# A nanobody against the helix and strand edge of CVV03_03100

This site on the UPF0102 protein CVV03_03100, from Bacillota, posed a problem of mixed chemistry. A helix interspersed greasy side chains with polar and charged ones, and a neighbouring strand offered bare backbone in need of hydrogen-bond partners. A nanobody had to accommodate both surfaces at once.

Target sequence: MAISVVFNLNNRFNNRELGALGENLVISILKEKGCAILRQNFRSRYGEIDIVAKDRGSIVFIEVKTRKSTRYGTPEEAVDLRKQKQLRLMALHYLSKHFTPSAGYRFDVYSILLNKDNQPESIKVLENCF

Starting nanobody: QVQLVESGGGVVQPGRSLRLSCAASGSVSSIYIMGWYRQAPGKQRELVASIYGSNGFKNYADSVKGRFTISRDNSKNTMYLQMNSLKPEDTAVYYCYATRATKVFLLYLFDNKYWGQGTQVTVSS

Predicted complex (target, then binder):
Amino acid sequence: MAISVVFNLNNRFNNRELGALGENLVISILKEKGCAILRQNFRSRYGEIDIVAKDRGSIVFIEVKTRKSTRYGTPEEAVDLRKQKQLRLMALHYLSKHFTPSAGYRFDVYSILLNKDNQPESIKVLENCF
Amino acid sequence: QVQLVESGGGVVQPGRSLRLSCAASGSVSSIYIMGWYRQAPGKQRELVASIYGSNGFKNYADSVKGRFTISRDNSKNTMYLQMNSLKPEDTAVYYCYATRATKVFLLYLFDNKYWGQGTQVTVSS
């Protein structure tokens, strides 16, 4: 088992690389839908938002979850309550700096499943999920 | 339907460079991944490099990192592989590939794969 892991190092990504791969796929989907990408990896003292986009009249705050398909079963798609609070604080911070308080907004989750060669099998979209 | 046309293969001496091109035509929307596989005689086809999405996230096999560079010109729907410092073990048929996504409600599926015919790269003294 350990020997096979060593011999398969050429397709191995760390969590940061898997996250970046997933974010790039989501950005491509958003652009094809006609969304504007406002920020990628927006950071503040409250945390980080993976993607901030504009979908027609709404600002969309997006969490991207990326994992490998064969070892972990169905991806966990829910965002826990602590992370939800963090994302809401991040969203309010972003909106106060860039838009009026009455701007429409929502939170979406994109769940990405990759195969062993880091090729996507599926992306599931959970719109307005908290 | 996507068609892929490869070019740029050839015979070169070790240490030299080649640039492969792959032009995509047809239904090129929703091609989110393009890349190169190679197959040497008697070996299984292996991934060389992939480029993901419109912002160009790149993945390389360890054996080519630092020597090969993948790039994509979205305005021409053309992908390139710059192969520098070529070695005899890089000798193979190189295949361009592309993957389209199909949207079914809230799900994107990536099961439409397209392949070029292959181009020979030979590195020998």

All structures and effects described here came from computation, not experiment. Numbering is sequential along each chain and follows no antibody scheme.

In the starting model, the binder's CDR1 and CDR2 lay against the target helix, around Leu21 to Glu32. Its CDR3 ran alongside the target strand, pairing with the backbone of Glu121, Ile123 and Val125.

## The aromatic side chains and their neighbours

The first design put lysine in place of the binder's Phe57, isoleucine in place of Tyr97, methionine in place of Leu106 and valine in place of Tyr108. Relative to the start, these swaps greatly weakened the predicted association. Phe57 had covered the target's Phe13 and Leu21, Tyr97 had hydrogen-bonded to its Gln119, and Leu106 and Tyr108 had paired with its strand. No reliable complex emerged, and with three rings removed together, no single swap could be blamed.

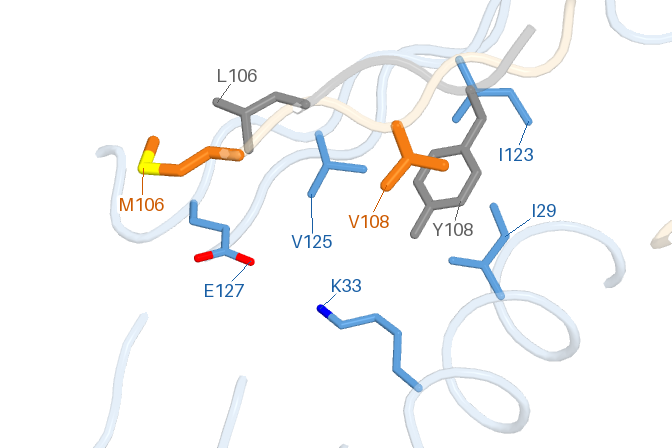
Valine for Tyr108 and methionine for Leu106 near the target's Ile29, Ile123 and Val125, with old side chains gray, new ones orange and target residues blue. These views use one predicted model apiece and draw its polar contacts as dashes; the text goes by what most predictions agree on, which may be fewer bonds.

Glutamate in place of Gly56, in the binder's CDR2, was predicted to be binding-neutral. Like the glycine, it only grazed the target's Asn24, so the new charge apparently found no partner. The binder's Tyr52 lost touch with the target's Leu25, and the starting design was kept.

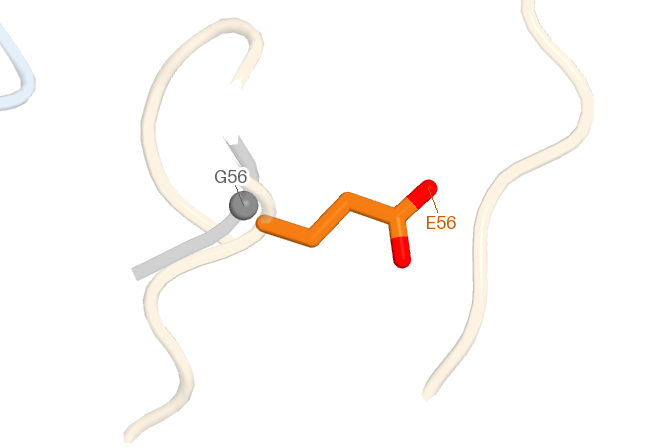
Glutamate for Gly56, with no target residue near enough to draw.

The predicted effect of serine in place of the binder's Tyr108 was that binding got weaker. The tyrosine had rested against the target's Ile29 and Val125 while its backbone bonded to Ile123, so it touched both helix and strand. The serine design could not be placed with confidence; presumably so small a side chain left that greasy junction uncovered.

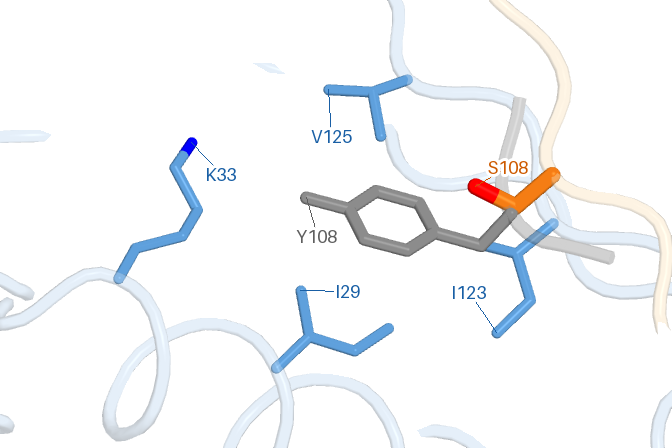
Serine for Tyr108, with the target's Ile29, Lys33, Ile123 and Val125.

With methionine in place of Ser29 and aspartate in place of Tyr52, the binder was predicted to grip far worse, and its position became uncertain. Ser29 had merely brushed the target's Glu32, whereas Tyr52 had covered Leu21 and Leu25 and hydrogen-bonded to Gln119 and the Asn118 backbone. A short carboxylate beside leucines was the likelier culprit, though it was not tested alone.

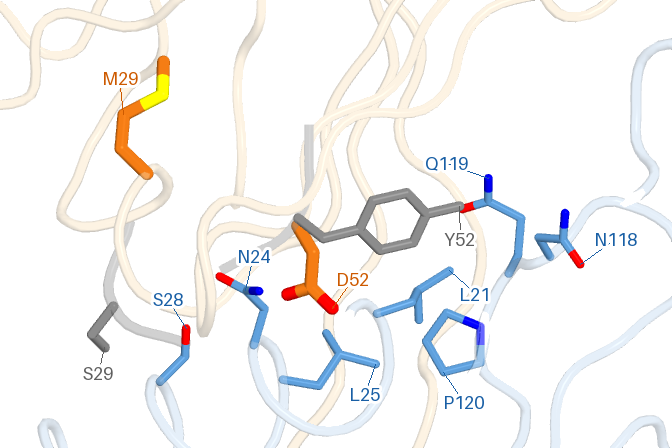
Aspartate for Tyr52 and methionine for Ser29, laid onto the earlier pose near the target's Leu21, Leu25 and Gln119.

Threonine in place of the binder's Ser54 and aspartate in place of Asn59 left predicted affinity as it was. The backbone hydrogen bond from position 54 moved from the target's Ser28 to Glu32, while position 59 left Phe13 and just skimmed Leu21. This edge of CDR2 seemed tolerant, but neither swap was retained.

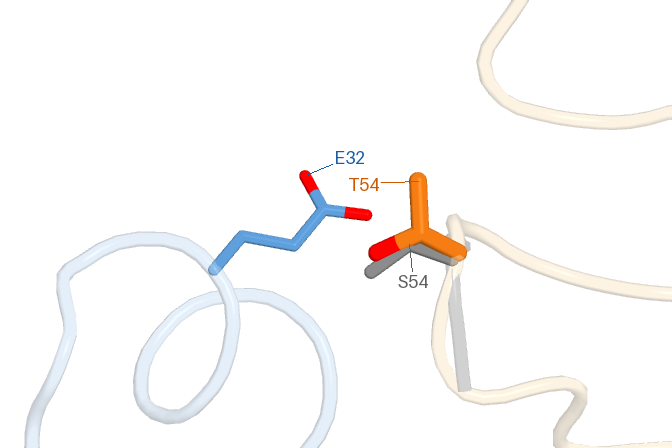
Threonine for Ser54 by the target's Glu32, with the old binder laid onto the new pose.

Another design put aspartate in place of the binder's Tyr32, alanine in place of Ser54, serine in place of Asn59 and threonine in place of Phe110. In the prediction it compromised binding severely and gave no dependable arrangement. Tyr32 had lain on the target's Ser28 and Ile29 and bonded to Glu32, which an aspartate might repel. Phe110 had stretched along the target from Pro120 to Ile123. Losing either ring could have mattered more than changing the peripheral positions 54 and 59.

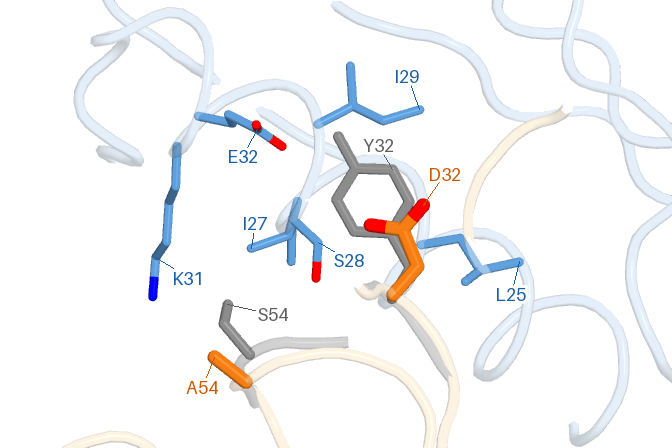
Aspartate for Tyr32 and alanine for Ser54, laid onto the earlier pose near the target's Ser28, Ile29 and Glu32.

Relative to the best design so far, still the starting one, asparagine in place of the binder's Tyr108 sharply weakened the predicted association. Again no trustworthy complex formed. Both polar replacements suggested that the target's Ile29 and Val125 needed a broad nonpolar face, though the contacts did not explain why asparagine fared worse than serine.

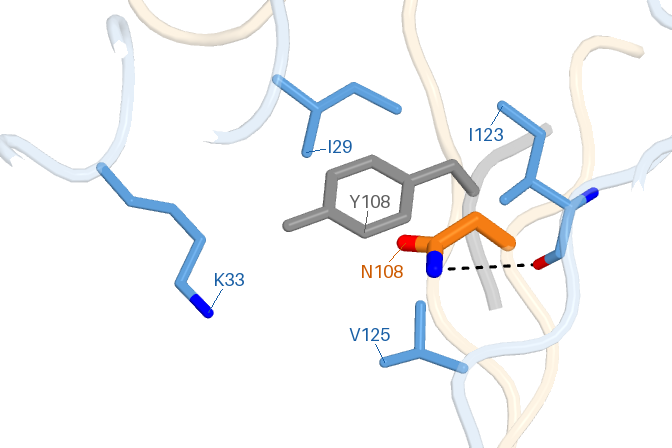
Asparagine for Tyr108, with the target's Ile29, Lys33, Ile123 and Val125.

Leucine in place of the binder's Ile33, alanine in place of Tyr52, glycine in place of Leu106 and histidine in place of Phe110 were together a large predicted loss for binding. Ile33, Tyr52 and Phe110 had shared the target surface around Leu25 and Pro120, and Leu106 had paired with Val125. The model no longer settled convincingly. Less nonpolar cover and a floppier strand were both plausible causes.

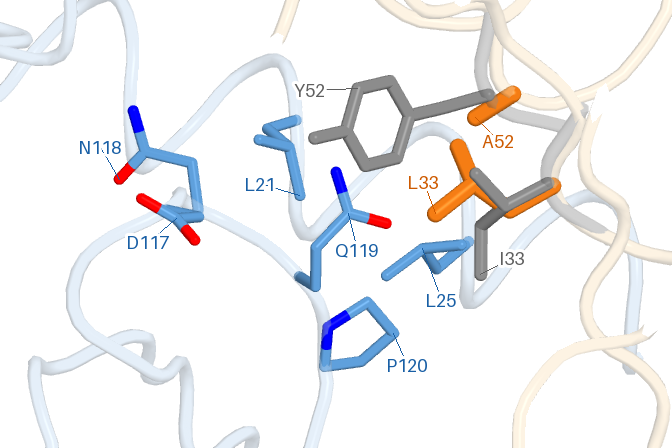
Alanine for Tyr52 and leucine for Ile33, laid onto the earlier pose near the target's Leu21, Leu25 and Pro120.

## The polar side of the helix

Threonine in place of the binder's Gly56 was predicted to make binding stronger. Where glycine had hardly reached the target's Asn24, threonine hydrogen-bonded to it. A short hydroxyl side chain apparently suited that spot better than the long glutamate had. Some contacts lapsed, including the bond from the binder's Tyr52 to the target's Asn118 backbone, yet this became the best design so far.

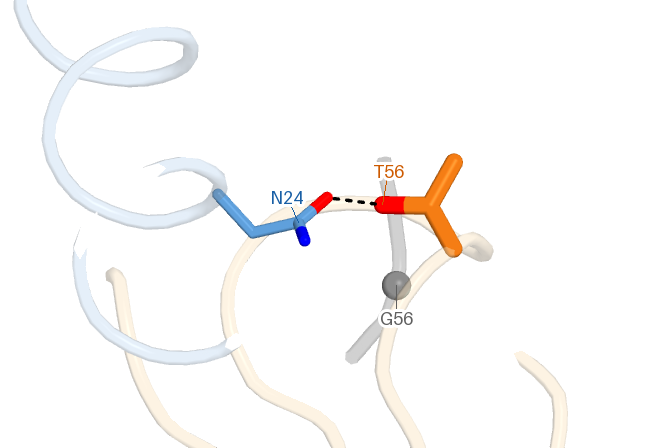
Threonine for Gly56 beside the target's Asn24.

With phenylalanine in place of Tyr32 and asparagine in place of Leu106, this binder was predicted to grip about the same. Phe32 stayed on the helix and reached the target's Leu25, but the hydrogen bond to Glu32 went with the hydroxyl. Asn106 kept the strand pairing and added a side-chain bond to the backbone of the target's Val125. The pose shifted, trading the binder's Ser30 bonds to Glu32 for bonds to the target's Asp117 and Gln119. The pair was not kept.

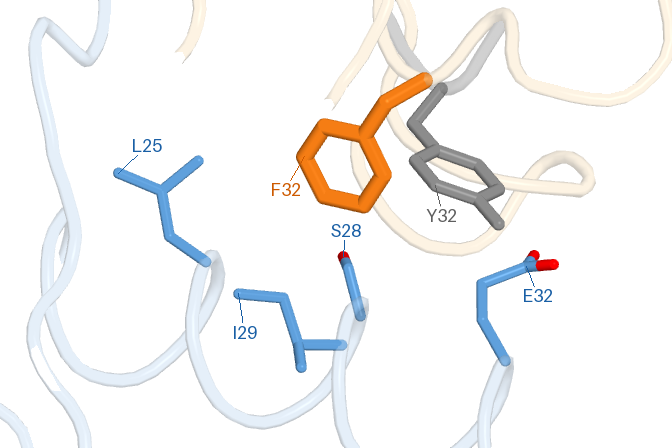
Phenylalanine for Tyr32 among the target's Leu25, Ser28, Ile29 and Glu32, with the old binder laid onto the new pose.

Phenylalanine in place of the binder's Tyr32, on its own, weakened predicted affinity. The ring still touched the target's Ser28 and Ile29, but the pose shifted similarly and the bonds to Glu32 disappeared, as did that from the binder's Thr56 to the target's Asn24. The hydroxyl therefore seemed useful, and Asn106 had probably offset its loss in the previous design.

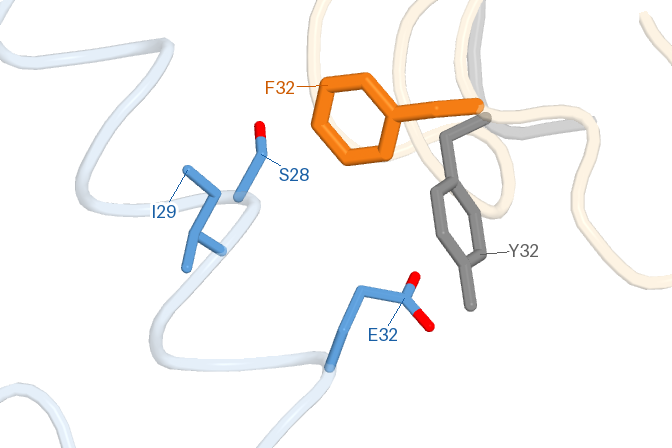
Phenylalanine for Tyr32 by the target's Ser28, Ile29 and Glu32, with the old binder laid onto the new pose.

## CDR3 along the strand edge

Asparagine in place of the binder's Leu106 and glutamate in place of Leu109 appeared neutral in the prediction and were not adopted. Asn106 again bonded to the backbone of the target's Val125, but gave up the leucine's nonpolar contact with that residue, perhaps an even trade here. Position 109 scarcely met the target's Glu121 and Ser122 before or after.

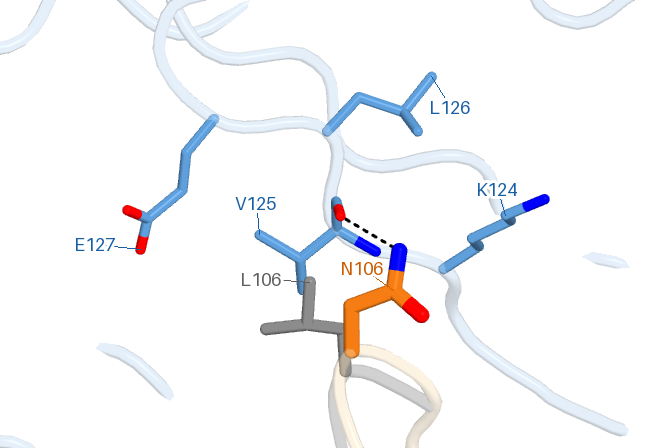
Asparagine for Leu106 beside the target strand from Lys124 to Glu127.

The next design repeated those two swaps and added lysine in place of the binder's Ala101 and threonine in place of Leu107. Relative to the best design so far, it strengthened the predicted association, and all four were carried forward. Ala101 had made no lasting contact, whereas Lys101 formed a salt bridge with the target's Glu32. Thr107 touched the target's Lys124 more lightly than leucine had. The pose shifted so that the binder's Ser30 released Glu32, its Tyr32 bonded to the target's Ser28, and its framework Tyr37 to the target's Asp117. The salt bridge was an attractive explanation, but this design did not isolate it.

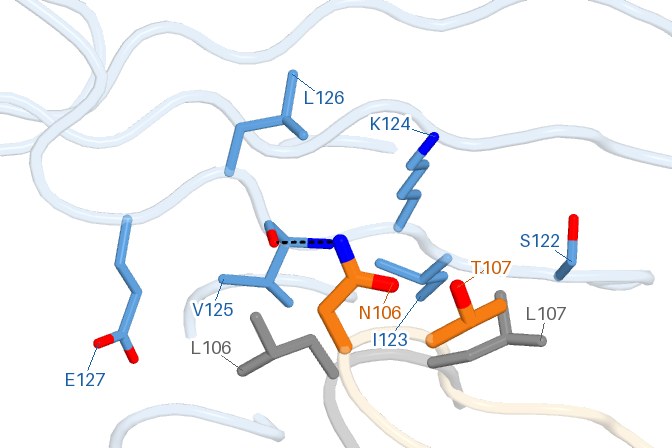
Asparagine for Leu106 and threonine for Leu107 along the target strand from Ser122 to Glu127.

## The helix face and its Glu32

Serine in place of the binder's Phe57 was a predicted loss for binding. The ring had covered the target's Leu21, Asn24 and Leu25, while serine only skirted Asn24 and Ser28. The binder moved, and its Tyr32 came away from the target's Leu25. A new salt bridge from its Arg45 to the target's Asp117 apparently could not replace that nonpolar cover.

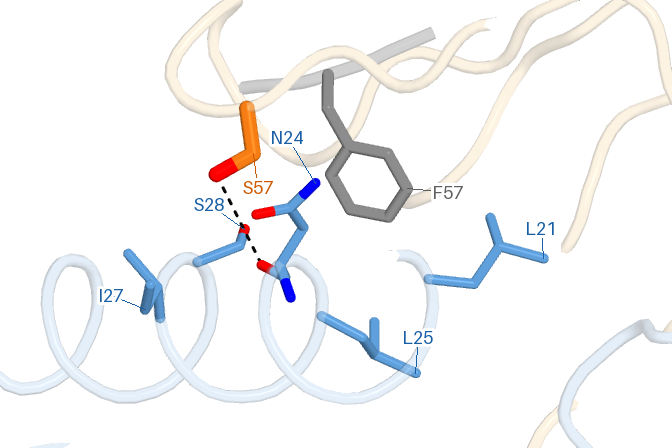
Serine for Phe57, facing the target's Leu21, Asn24, Leu25 and Ser28.

The computed effect of isoleucine in place of the binder's Lys101 was that binding got weaker. The salt bridge to the target's Glu32 vanished, and isoleucine, like the original alanine, found no stable partner. The pose shifted and the binder's Tyr32 again left the target's Leu25. This single swap supported a real role for lysine's reach and positive charge.

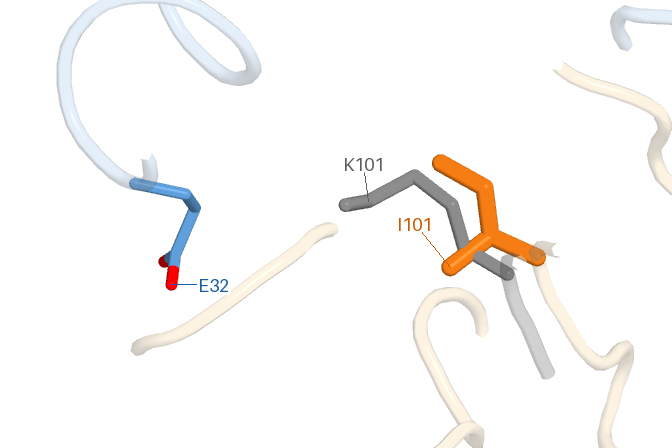
Isoleucine for Lys101, with the target's Glu32.

With leucine in place of both Phe57 and Asn106, the binder was predicted to grip worse. In a shifted pose, Leu57 kept the target's Asn24 and Leu25 but exchanged Leu21 for Val5 and Phe7. Leu106 kept the strand pairing but lost the extra bond to the target's Val125 and the contact with Lys124. Either swap could have been responsible.

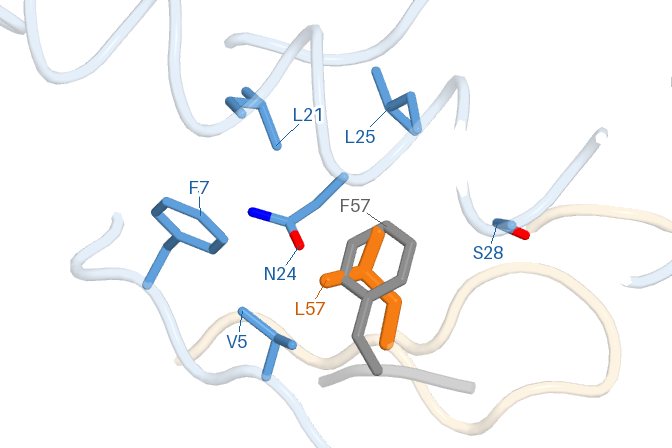
Leucine for Phe57 among the target's Val5, Phe7, Leu21, Asn24 and Leu25.

## The margins of CDR2 and CDR3

Serine in place of the binder's Lys58 and glutamate in place of Arg100 improved predicted affinity, and both were kept. Neither position touched the target consistently before or after, so the contacts did not explain the gain. Shedding positive charge may have helped against a target rich in lysine and arginine, although earlier designs that added acids had brought no such benefit by that route alone.

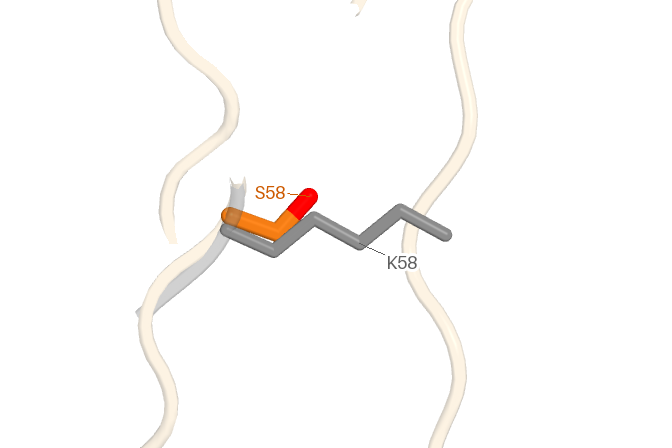
Serine for Lys58, with no target residue near enough to draw.

## What the target wants

That last design was the best overall, with a confidently modelled interface and far better predicted binding than the start. It carried Thr56, Ser58, Glu100, Lys101, Asn106, Thr107 and Glu109.

Final nanobody: QVQLVESGGGVVQPGRSLRLSCAASGSVSSIYIMGWYRQAPGKQRELVASIYGSNTFSNYADSVKGRFTISRDNSKNTMYLQMNSLKPEDTAVYYCYATEKTKVFNTYEFDNKYWGQGTQVTVSS

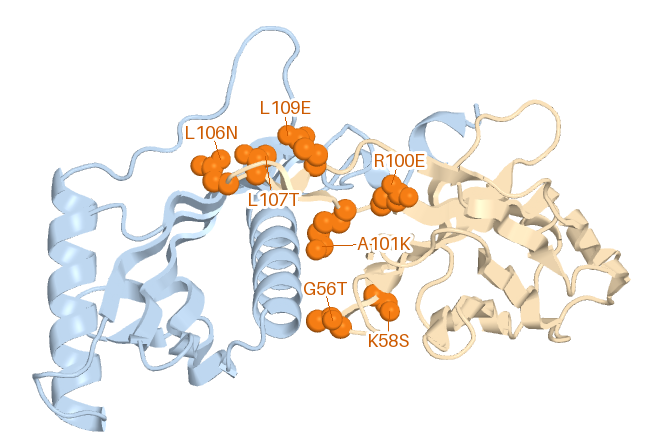
The final complex, with the target pale blue, the binder pale orange and side chains that differ from the start as orange spheres.

The predictions favored aromatic cover for the target's nonpolar surface, with the binder's Phe57 over Leu21 and Leu25 and its Tyr108 across Ile29 and Val125. They also favored keeping the hydroxyl on the binder's Tyr32. Its Tyr52 and Phe110 looked important too, though they were only changed alongside other positions. Binder residues 106, 108 and 110 supplied the backbone pairing with the target strand, with asparagine a good fit at 106.

Around that core, the models preferred a lysine at binder position 101 for the target's Glu32, and a threonine at 56, which first bonded to the target's Asn24 and finally rested on Ser28. The binder's Tyr37, Ser50 and Tyr97 offered hydroxyls to the target's Asp117 and Gln119. The predictions argued against small polar residues at binder positions 57 and 108, against a nonpolar one at 101 and, more tentatively, against keeping positive charge at both 58 and 100.